Nanobody recognition of a KTSC domain-containing protein

A surface that mixes charged and apolar groups poses a double problem. A binder has to cover the apolar patches, yet every polar group that it strips of water needs a new partner. The site considered here, on a KTSC domain-containing protein from Bacteroidota, is such a surface, assembled from helix, strand and loop. The binder is a nanobody of 113 residues, whose three variable loops are CDR1, CDR2 and CDR3. All structures and all effects on binding come from computational prediction, and none is measured.

Target sequence: MIKHLHIIFFLFLAACNSGGSNPENADRISCGHIPENFSSYHEAISVIEKSDFKYSDDVNTTRSSWIRGARFYSCSGNEGYFIIETDNGIYIHKNMPVHVWNAFKTADSFGRFYNAYIKNNYQLLLN

Starting nanobody sequence: QVQLQESGGGLVQAGGSLRLSCAASGNTFNLYTMGWYRQAPGKEREFVAAIGRLFGTKYADSVKGRFTISRDNAKNTVYLQMNSLKPEDTAVYYCASNRGKYWGQGTQVTVSS

Predicted structure:
């Protein structure tokens, strides 16, 4: 009886580490406390990935020959951060409207859409 | 500029295992998609595996299920675990970033039957 309880408890703890919130986790960054500026793209991506956003979304990119994945993160639900990873590396954009994200998700070509509508817009400025 | 240094190659019998390491220097390892390529004598260099920062891995069909790529961003290191090795896996293995913009010097893997 006790052995089954320990196994179940251990398995649930391990399984919940990705989605569960710990109230004592001081490393979480909530909406309103996300830094306005960053000194590097590495810092920006790291901070955004560990921040608690009110809205987050991703898209299945298996149909793309060179896009590995993309995610959208928003506090307001109106605009947010866009992170895209390609065969070359990972890129982050700021203040991208949600309607641009929704159009990207349904684009015939993720790569052509990115190059035409996102790449040169919504720039994250470094300090 | 990125500098890449491979290690862990050697001689192994068929069915055996090796783990390759690639230590990276420079300021942008964590942003790059990293990979492994190989070149057998008399053949063109070919893709083996790649790993991104956030979104998953990619493998050549010939190594899928036998090889595993991983990365340790804190150590600026990418790994290739090679299991169930075959004589056909004999090659010089190269670490690469940005689909071959930066290359390591290569490490020899020899699989004897």
């Amino acid at each position: 009886m006790i052995k089954h309880l320990h196994i179940i408890f251990f398995l649930f703890l391990a399984a919940c580490n990705s989605g569960g919130s710990n109230p004592e986790n001081a490393d979480r960054i909530s909406c309103g406390h996300i830094p306005e500026n960053f000194s590097s793209y590495h810092e920006a991506i790291s901070v955004i990935e560990k921040s608690d956003f009110k809205y987050s979304d991703d898209v299945n990119t298996t149909r793309s020959s060179w896009i590995r994945g993309a995610r959208f993160y928003s506090c307001s639900g109106n605009e947010g951060y866009f992170i895209i990873e390609t065969d070359n590396g990972i890129y982050i954009h700021k203040n991208m409207p949600v309607h641009v994200w929704n159009a990207f998700k349904t684009a015939d070509s993720f790569g052509r859409f990115y190059n035409a509508y996102i790449k040169n817009n919504y720039q994250l400025l470094l300090n | 500029q990125v500098q890449l240094q491979e290690s862990g190659g050697g001689l192994v019998q068929a069915g055996g295992s090796l783990r390759l390491s690639c230590a990276a220097s420079g300021n942008t390892f964590n942003l790059y998609t990293m990979g492994w390529y190989r070149q057998a004598p008399g053949k063109e260099r070919e893709f083996v595996a790649a790993i991104g920062r956030l979104f998953g891995t990619k493998y050549a069909d010939s190594v899928k299920g036998r090889f595993t790529i991983s990365r340790d961003n804190a150590k600026n290191t990418v790994y290739l675990q090679m299991n169930s090795l075959k004589p056909e896996d004999t090659a010089v293995y190269y670490c690469a970033s940005n689909r071959g913009k930066y290359w390591g010097q290569g490490t020899q893997v020899t699989v004897s039957s």

Residues are numbered sequentially along each chain, without an antibody numbering scheme. Each mutant is made from the best design so far, called the template, and compared with it. The initial template is the starting nanobody, which has no reliably predicted position on the target.

The mutant T33A+L54I+K101R ranks worse than the template. It removes a hydroxyl from CDR1, moves a methyl branch in CDR2 and exchanges one cation for another in CDR3. Neither design docks convincingly, so contacts cannot explain the difference.

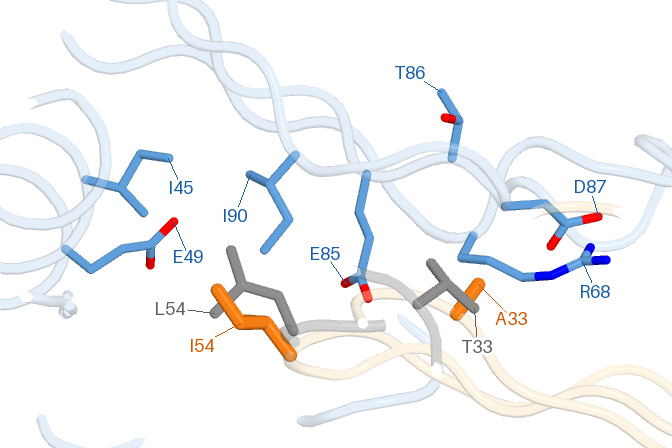
L54I and T33A near target Glu49, Glu85, Asp87 and Ile90, with old side chains in gray, new ones in orange and target residues in blue. These views use one predicted model apiece and draw its polar contacts as dashes; the description keeps to bonds found in a majority of the models.

F29D+L54Y+N98G is expected to hurt binding. An aromatic ring in CDR1 becomes a carboxylate, a CDR2 leucine becomes a phenol, and CDR3 loses an amide side chain. The placement remains uncertain, and the result cannot be assigned to any one substitution.

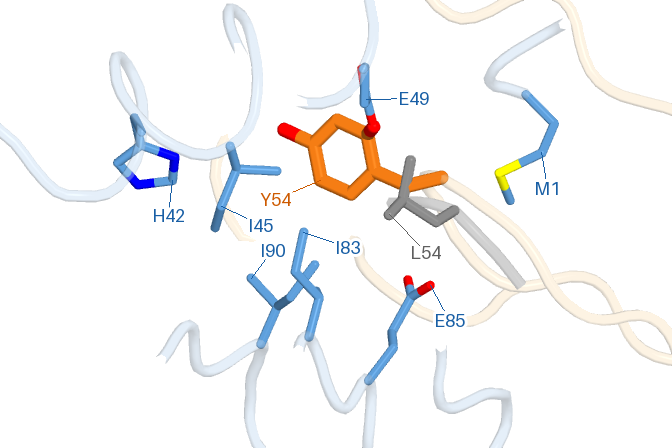
L54Y with target His42, Ile45, Glu49, Ile83, Glu85 and Ile90.

With R99P, the modelled interaction gets weaker. Proline removes a positive charge and a backbone NH from CDR3 and restricts the loop's shape. Any of these could matter, but there are no dependable contacts to decide among them.

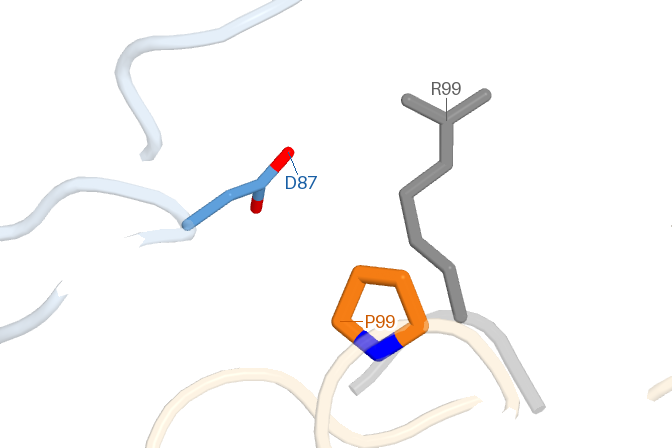
R99P beside target Asp87, with the old binder laid onto the new pose.

L31D+G52Q+N98P also ranks below the template. It puts a negative charge in CDR1, a polar side chain in place of a CDR2 glycine and a proline in CDR3. No well-defined complex emerges to show why the combination fares as it does.

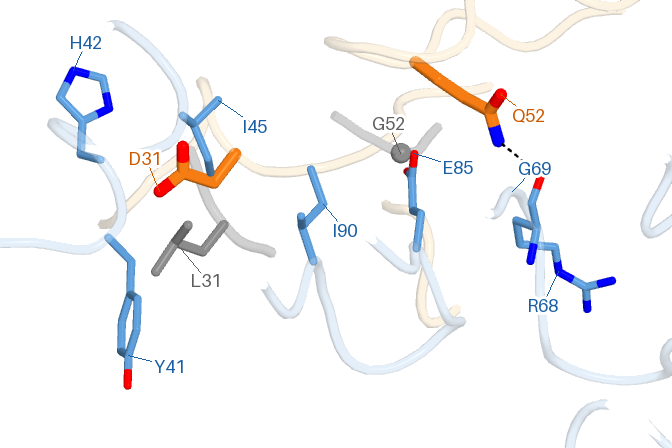
L31D and G52Q among target Tyr41, His42, Arg68, Glu85 and Ile90.

R53G weakens the predicted interaction. CDR2 gives up a long cationic side chain and gains backbone freedom. Both changes can be costly, though the uncertain pose leaves the cause open.

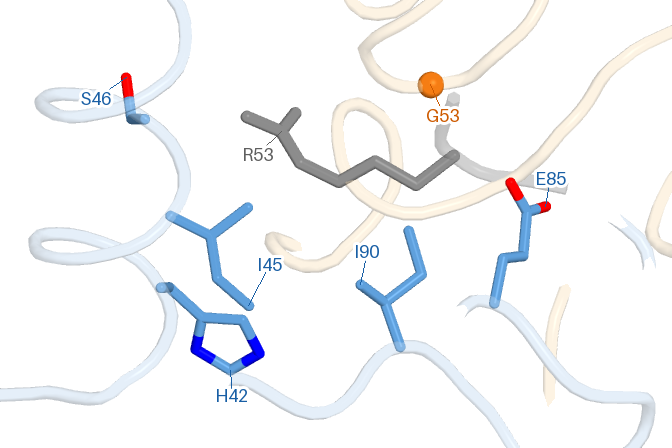
R53G with target His42, Ile45, Ser46, Glu85 and Ile90.

The substitution R99H ranks worse. Histidine is shorter than arginine and mostly neutral at physiological pH. Like proline at this CDR3 position, it removes a charge, but no trustworthy pose links that charge to a target residue.

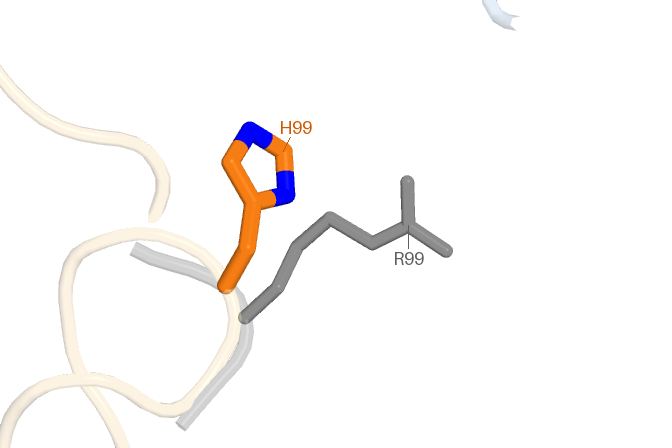
R99H, with the old binder laid onto the new pose and no target residue close enough to be drawn.

For L54V+F55Y+N98L, the modelled interaction is weaker than the template's. The mutant shortens one CDR2 side chain, adds a hydroxyl to the next and makes a CDR3 position apolar. It too lacks a settled placement, so little can be learned about the individual positions.

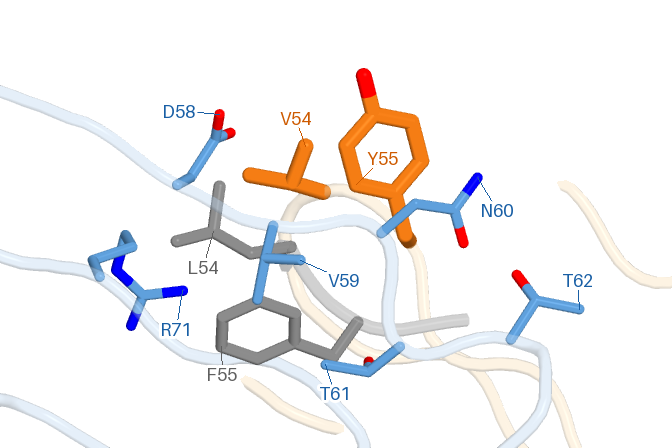
F55Y and L54V near target Asp58, Val59, Asn60 and Arg71, with the old binder laid onto the new pose.

N30Y is expected to hurt. A small amide in CDR1 becomes a large phenol, with different reach and hydrogen-bonding geometry. The prediction locates neither side chain firmly against the target.

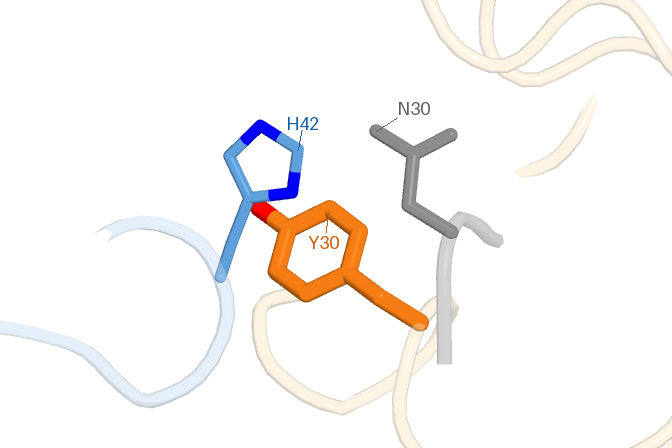
N30Y next to target His42.

T33Y ranks worse as well. The CDR1 residue keeps a hydroxyl, but carries it much farther from the backbone, on a bulky ring. Again no credible complex is available to interpret, and the starting nanobody remains the template.

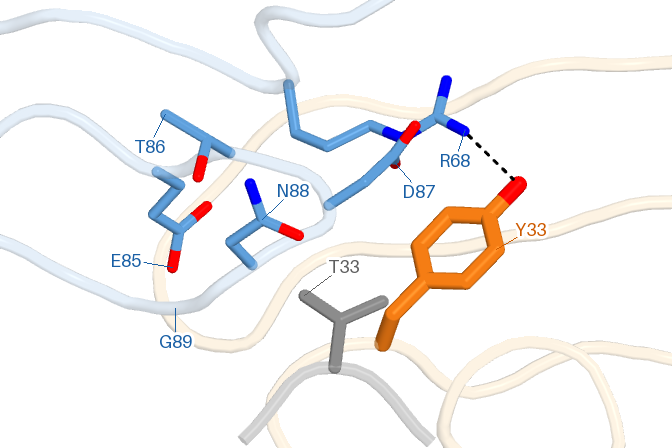
T33Y with target Arg68, Glu85, Thr86, Asp87, Asn88 and Gly89.

With L31R+I51V+G52F, the modelled interaction gets stronger, and the nanobody takes up a well-defined position. In CDR1, Arg31 lies against target Tyr41, Ile90 and Tyr91, and its main chain hydrogen-bonds to that of Ile90. In CDR2, Phe52 rests on target Arg68 and Glu85, while Val51 makes no consistent contact with the target.

These pairings are chemically reasonable. Arginine offers methylene groups and a flat cation that suit aromatic neighbours, and a phenyl ring can cover the aliphatic parts of charged side chains, which glycine cannot do. Because the substitutions arrive together, this mutant does not show which is responsible. All three are carried forward in the new template.

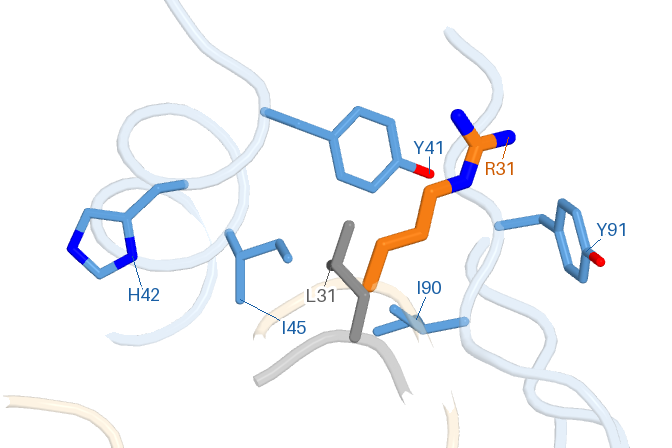
L31R with target Tyr41, His42, Ile45, Ile90 and Tyr91.

L54G ranks far worse than this template. Leu54 in CDR2 fits against target Glu49, Ile83 and Ile90, and its backbone forms a hydrogen bond to Glu85. With glycine, the defined pose disappears. Glycine still has the backbone groups for that bond, so the likely causes are the loss of apolar cover over the isoleucines and a more flexible loop.

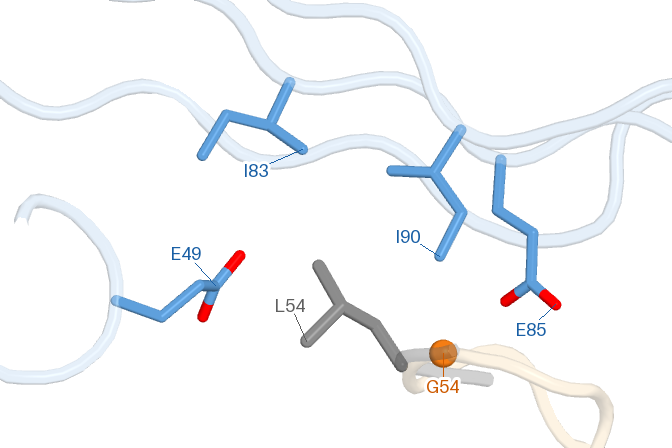
L54G with target Glu49, Ile83, Glu85 and Ile90.

F55I makes the modelled interaction much weaker. Phe55 in CDR2 spreads over the target strand formed by Arg68, Gly69, Ala70 and Arg71, and it also contacts Glu85, to which its backbone is hydrogen-bonded. The isoleucine mutant can no longer be placed reliably. Glycine and alanine probably leave a shallow surface that suits a flat ring, with arginines on either side. Isoleucine is also hydrophobic, but its branched shape would cover such a surface less well.

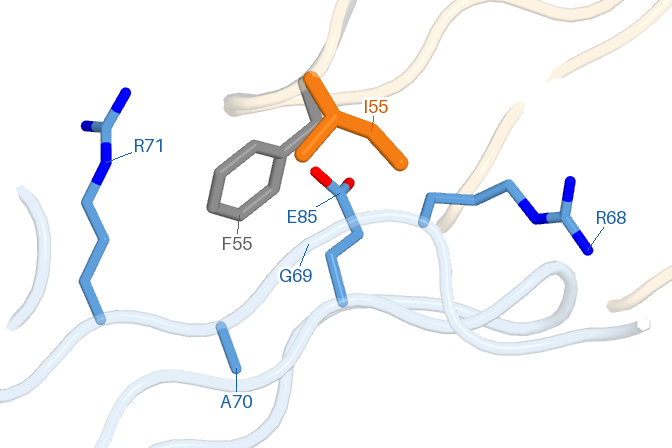
F55I with target Arg68, Gly69, Ala70, Arg71 and Glu85, the mutant laid onto the earlier design's pose.

Y32A+T33S+F52L is expected to hurt greatly. In the template, Tyr32 only grazes target Asn88 and Gly89. Thr33 is closely engaged, hydrogen-bonding to the backbone of target Thr86, Asp87 and Gly89, and meeting Asn88 through both packing and a bond between main chains. Phe52 covers target Arg68 and Glu85.

None of these contacts can be followed in the mutant, whose pose is uncertain. Serine keeps the hydroxyl but lacks the methyl that may help orient it, leucine lacks a flat face, and Tyr32 could be supporting its own loop. Their separate contributions are unknown, and the template is kept.

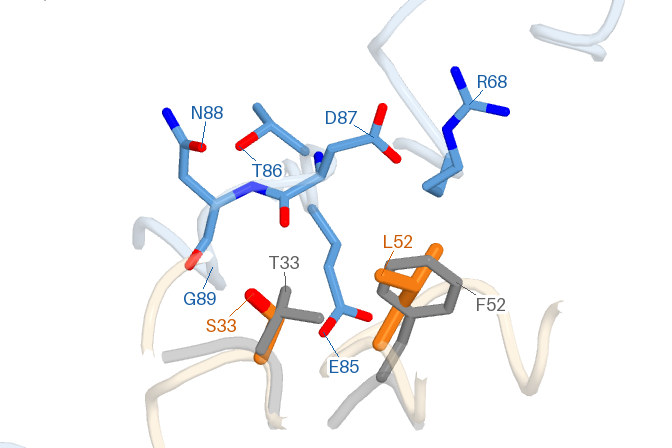
T33S and F52L with target Arg68 and residues Glu85 to Gly89, the mutant laid onto the earlier design's pose.

L54Y ranks far better. Like leucine, Tyr54 lies against target Glu49 and Ile90 and keeps the backbone hydrogen bond to Glu85. It adds a hydrogen bond to Glu49 and packs against Arg71 and Glu85, although the contact with Ile83 drops out of this model, as does that between binder Arg31 and target Tyr91. Tyrosine appears to suit this mixed environment because its ring supplies apolar cover while its hydroxyl can donate to a carboxylate.

The same substitution is part of F29D+L54Y+N98G, which ranks worse than the starting nanobody. Its benefit therefore seems to depend on the rest of the sequence: either the accompanying substitutions mask it there, or it needs the pose that appears with L31R+I51V+G52F. The Tyr54 mutant becomes the template.

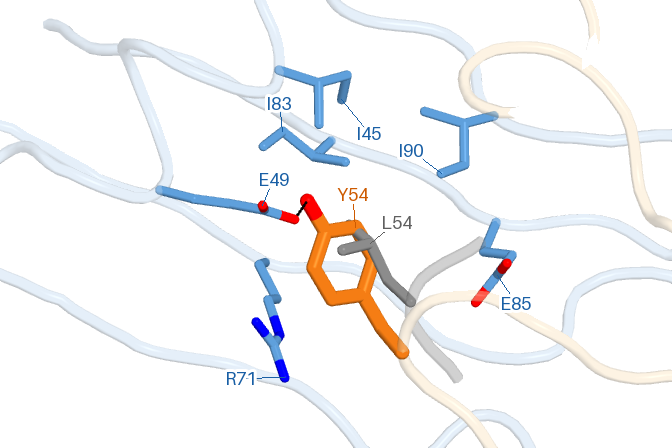
L54Y with target Ile45, Glu49, Arg71, Ile83, Glu85 and Ile90.

R31L, which restores the starting residue, weakens the modelled interaction. Leu31 preserves arginine's contact with target Tyr41 and the main-chain bond to Ile90. It also touches target His42, and binder Phe52 gains a contact with target Asp87. However, binder Asn30 loses its hydrogen bond to His42, and binder Thr33 loses its bond to the Thr86 backbone.

A plausible reading is that leucine shifts CDR1 enough to exchange directional bonds for less useful packing. The pose survives, so arginine is preferred here without being essential to docking. The template keeps Arg31.

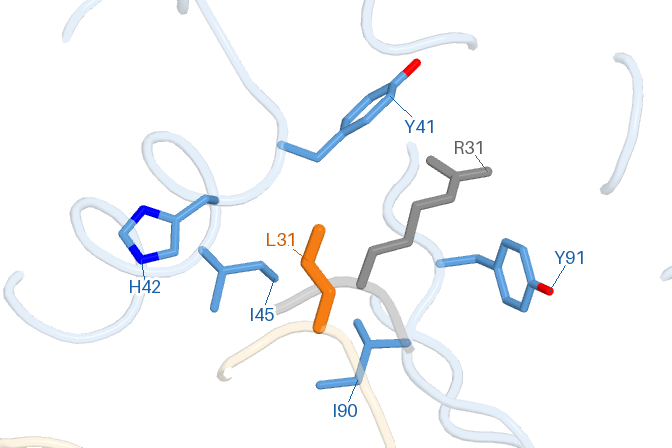
R31L with target Tyr41, His42, Ile45, Ile90 and Tyr91.

G26Y is expected to help. Gly26, at the start of CDR1, makes only marginal contact with His42 on the target helix, whereas Tyr26 packs against it. The phenol probably extends the interface by giving the imidazole ring a broad surface to rest on. This substitution is retained.

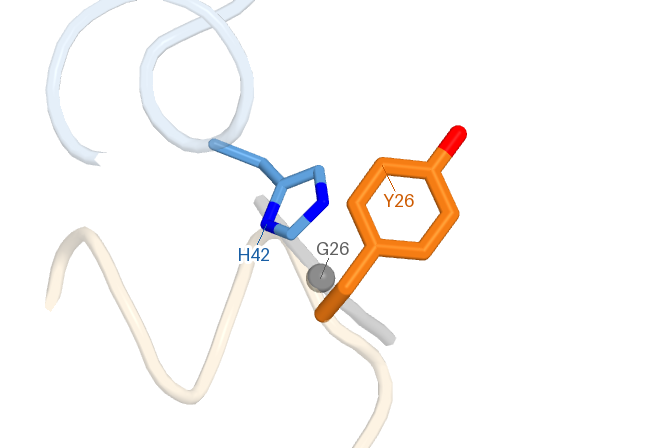
G26Y beside target His42.

The best design overall is thus G26Y+L31R+I51V+G52F+L54Y. It ranks far better than the starting nanobody, and its interface is predicted with confidence.

Final nanobody sequence: QVQLQESGGGLVQAGGSLRLSCAASYNTFNRYTMGWYRQAPGKEREFVAAVFRYFGTKYADSVKGRFTISRDNAKNTVYLQMNSLKPEDTAVYYCASNRGKYWGQGTQVTVSS

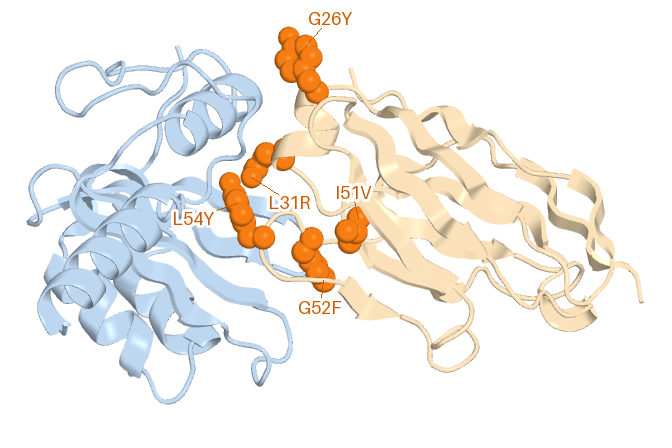
The whole final complex, with the target in pale blue, the binder in pale orange and the side chains that differ from the start as orange spheres.

The predictions favor a binder whose CDR2 presents aromatic side chains to this target. Phe52 covers target Arg68 and Glu85, and Phe55 lies along the strand from Arg68 to Arg71. Tyr54 hydrogen-bonds to target Glu49 and, in the final model, contacts Arg71, Ile83 and Ile90. The backbone of binder residues 53 to 55 hydrogen-bonds to target Glu85. Cationic side chains complement the acidic surface: binder Arg53 forms a salt bridge with Glu49 while lying on Ile45 and Ile90, Lys58 pairs with Asp87, and Arg99 in CDR3 rests against Asp87 and Asn88. These cationic contacts are seen in the model but are not tested by substitution in a defined pose.

In CDR1, the predictions favor an aromatic ring at position 26 against target His42, and arginine at position 31, which in the final model contacts Tyr41 and Tyr91 and bonds to the Ile90 backbone. The small polar residues Asn30 and Thr33 supply hydrogen bonds to His42 and to the target backbone between Thr86 and Gly89, and appear worth keeping. The changes to avoid, on this computed evidence, are removing the side chain at position 54, replacing the ring at 55 with a branched aliphatic group, returning position 31 to leucine, and trimming positions 32, 33 and 52 together.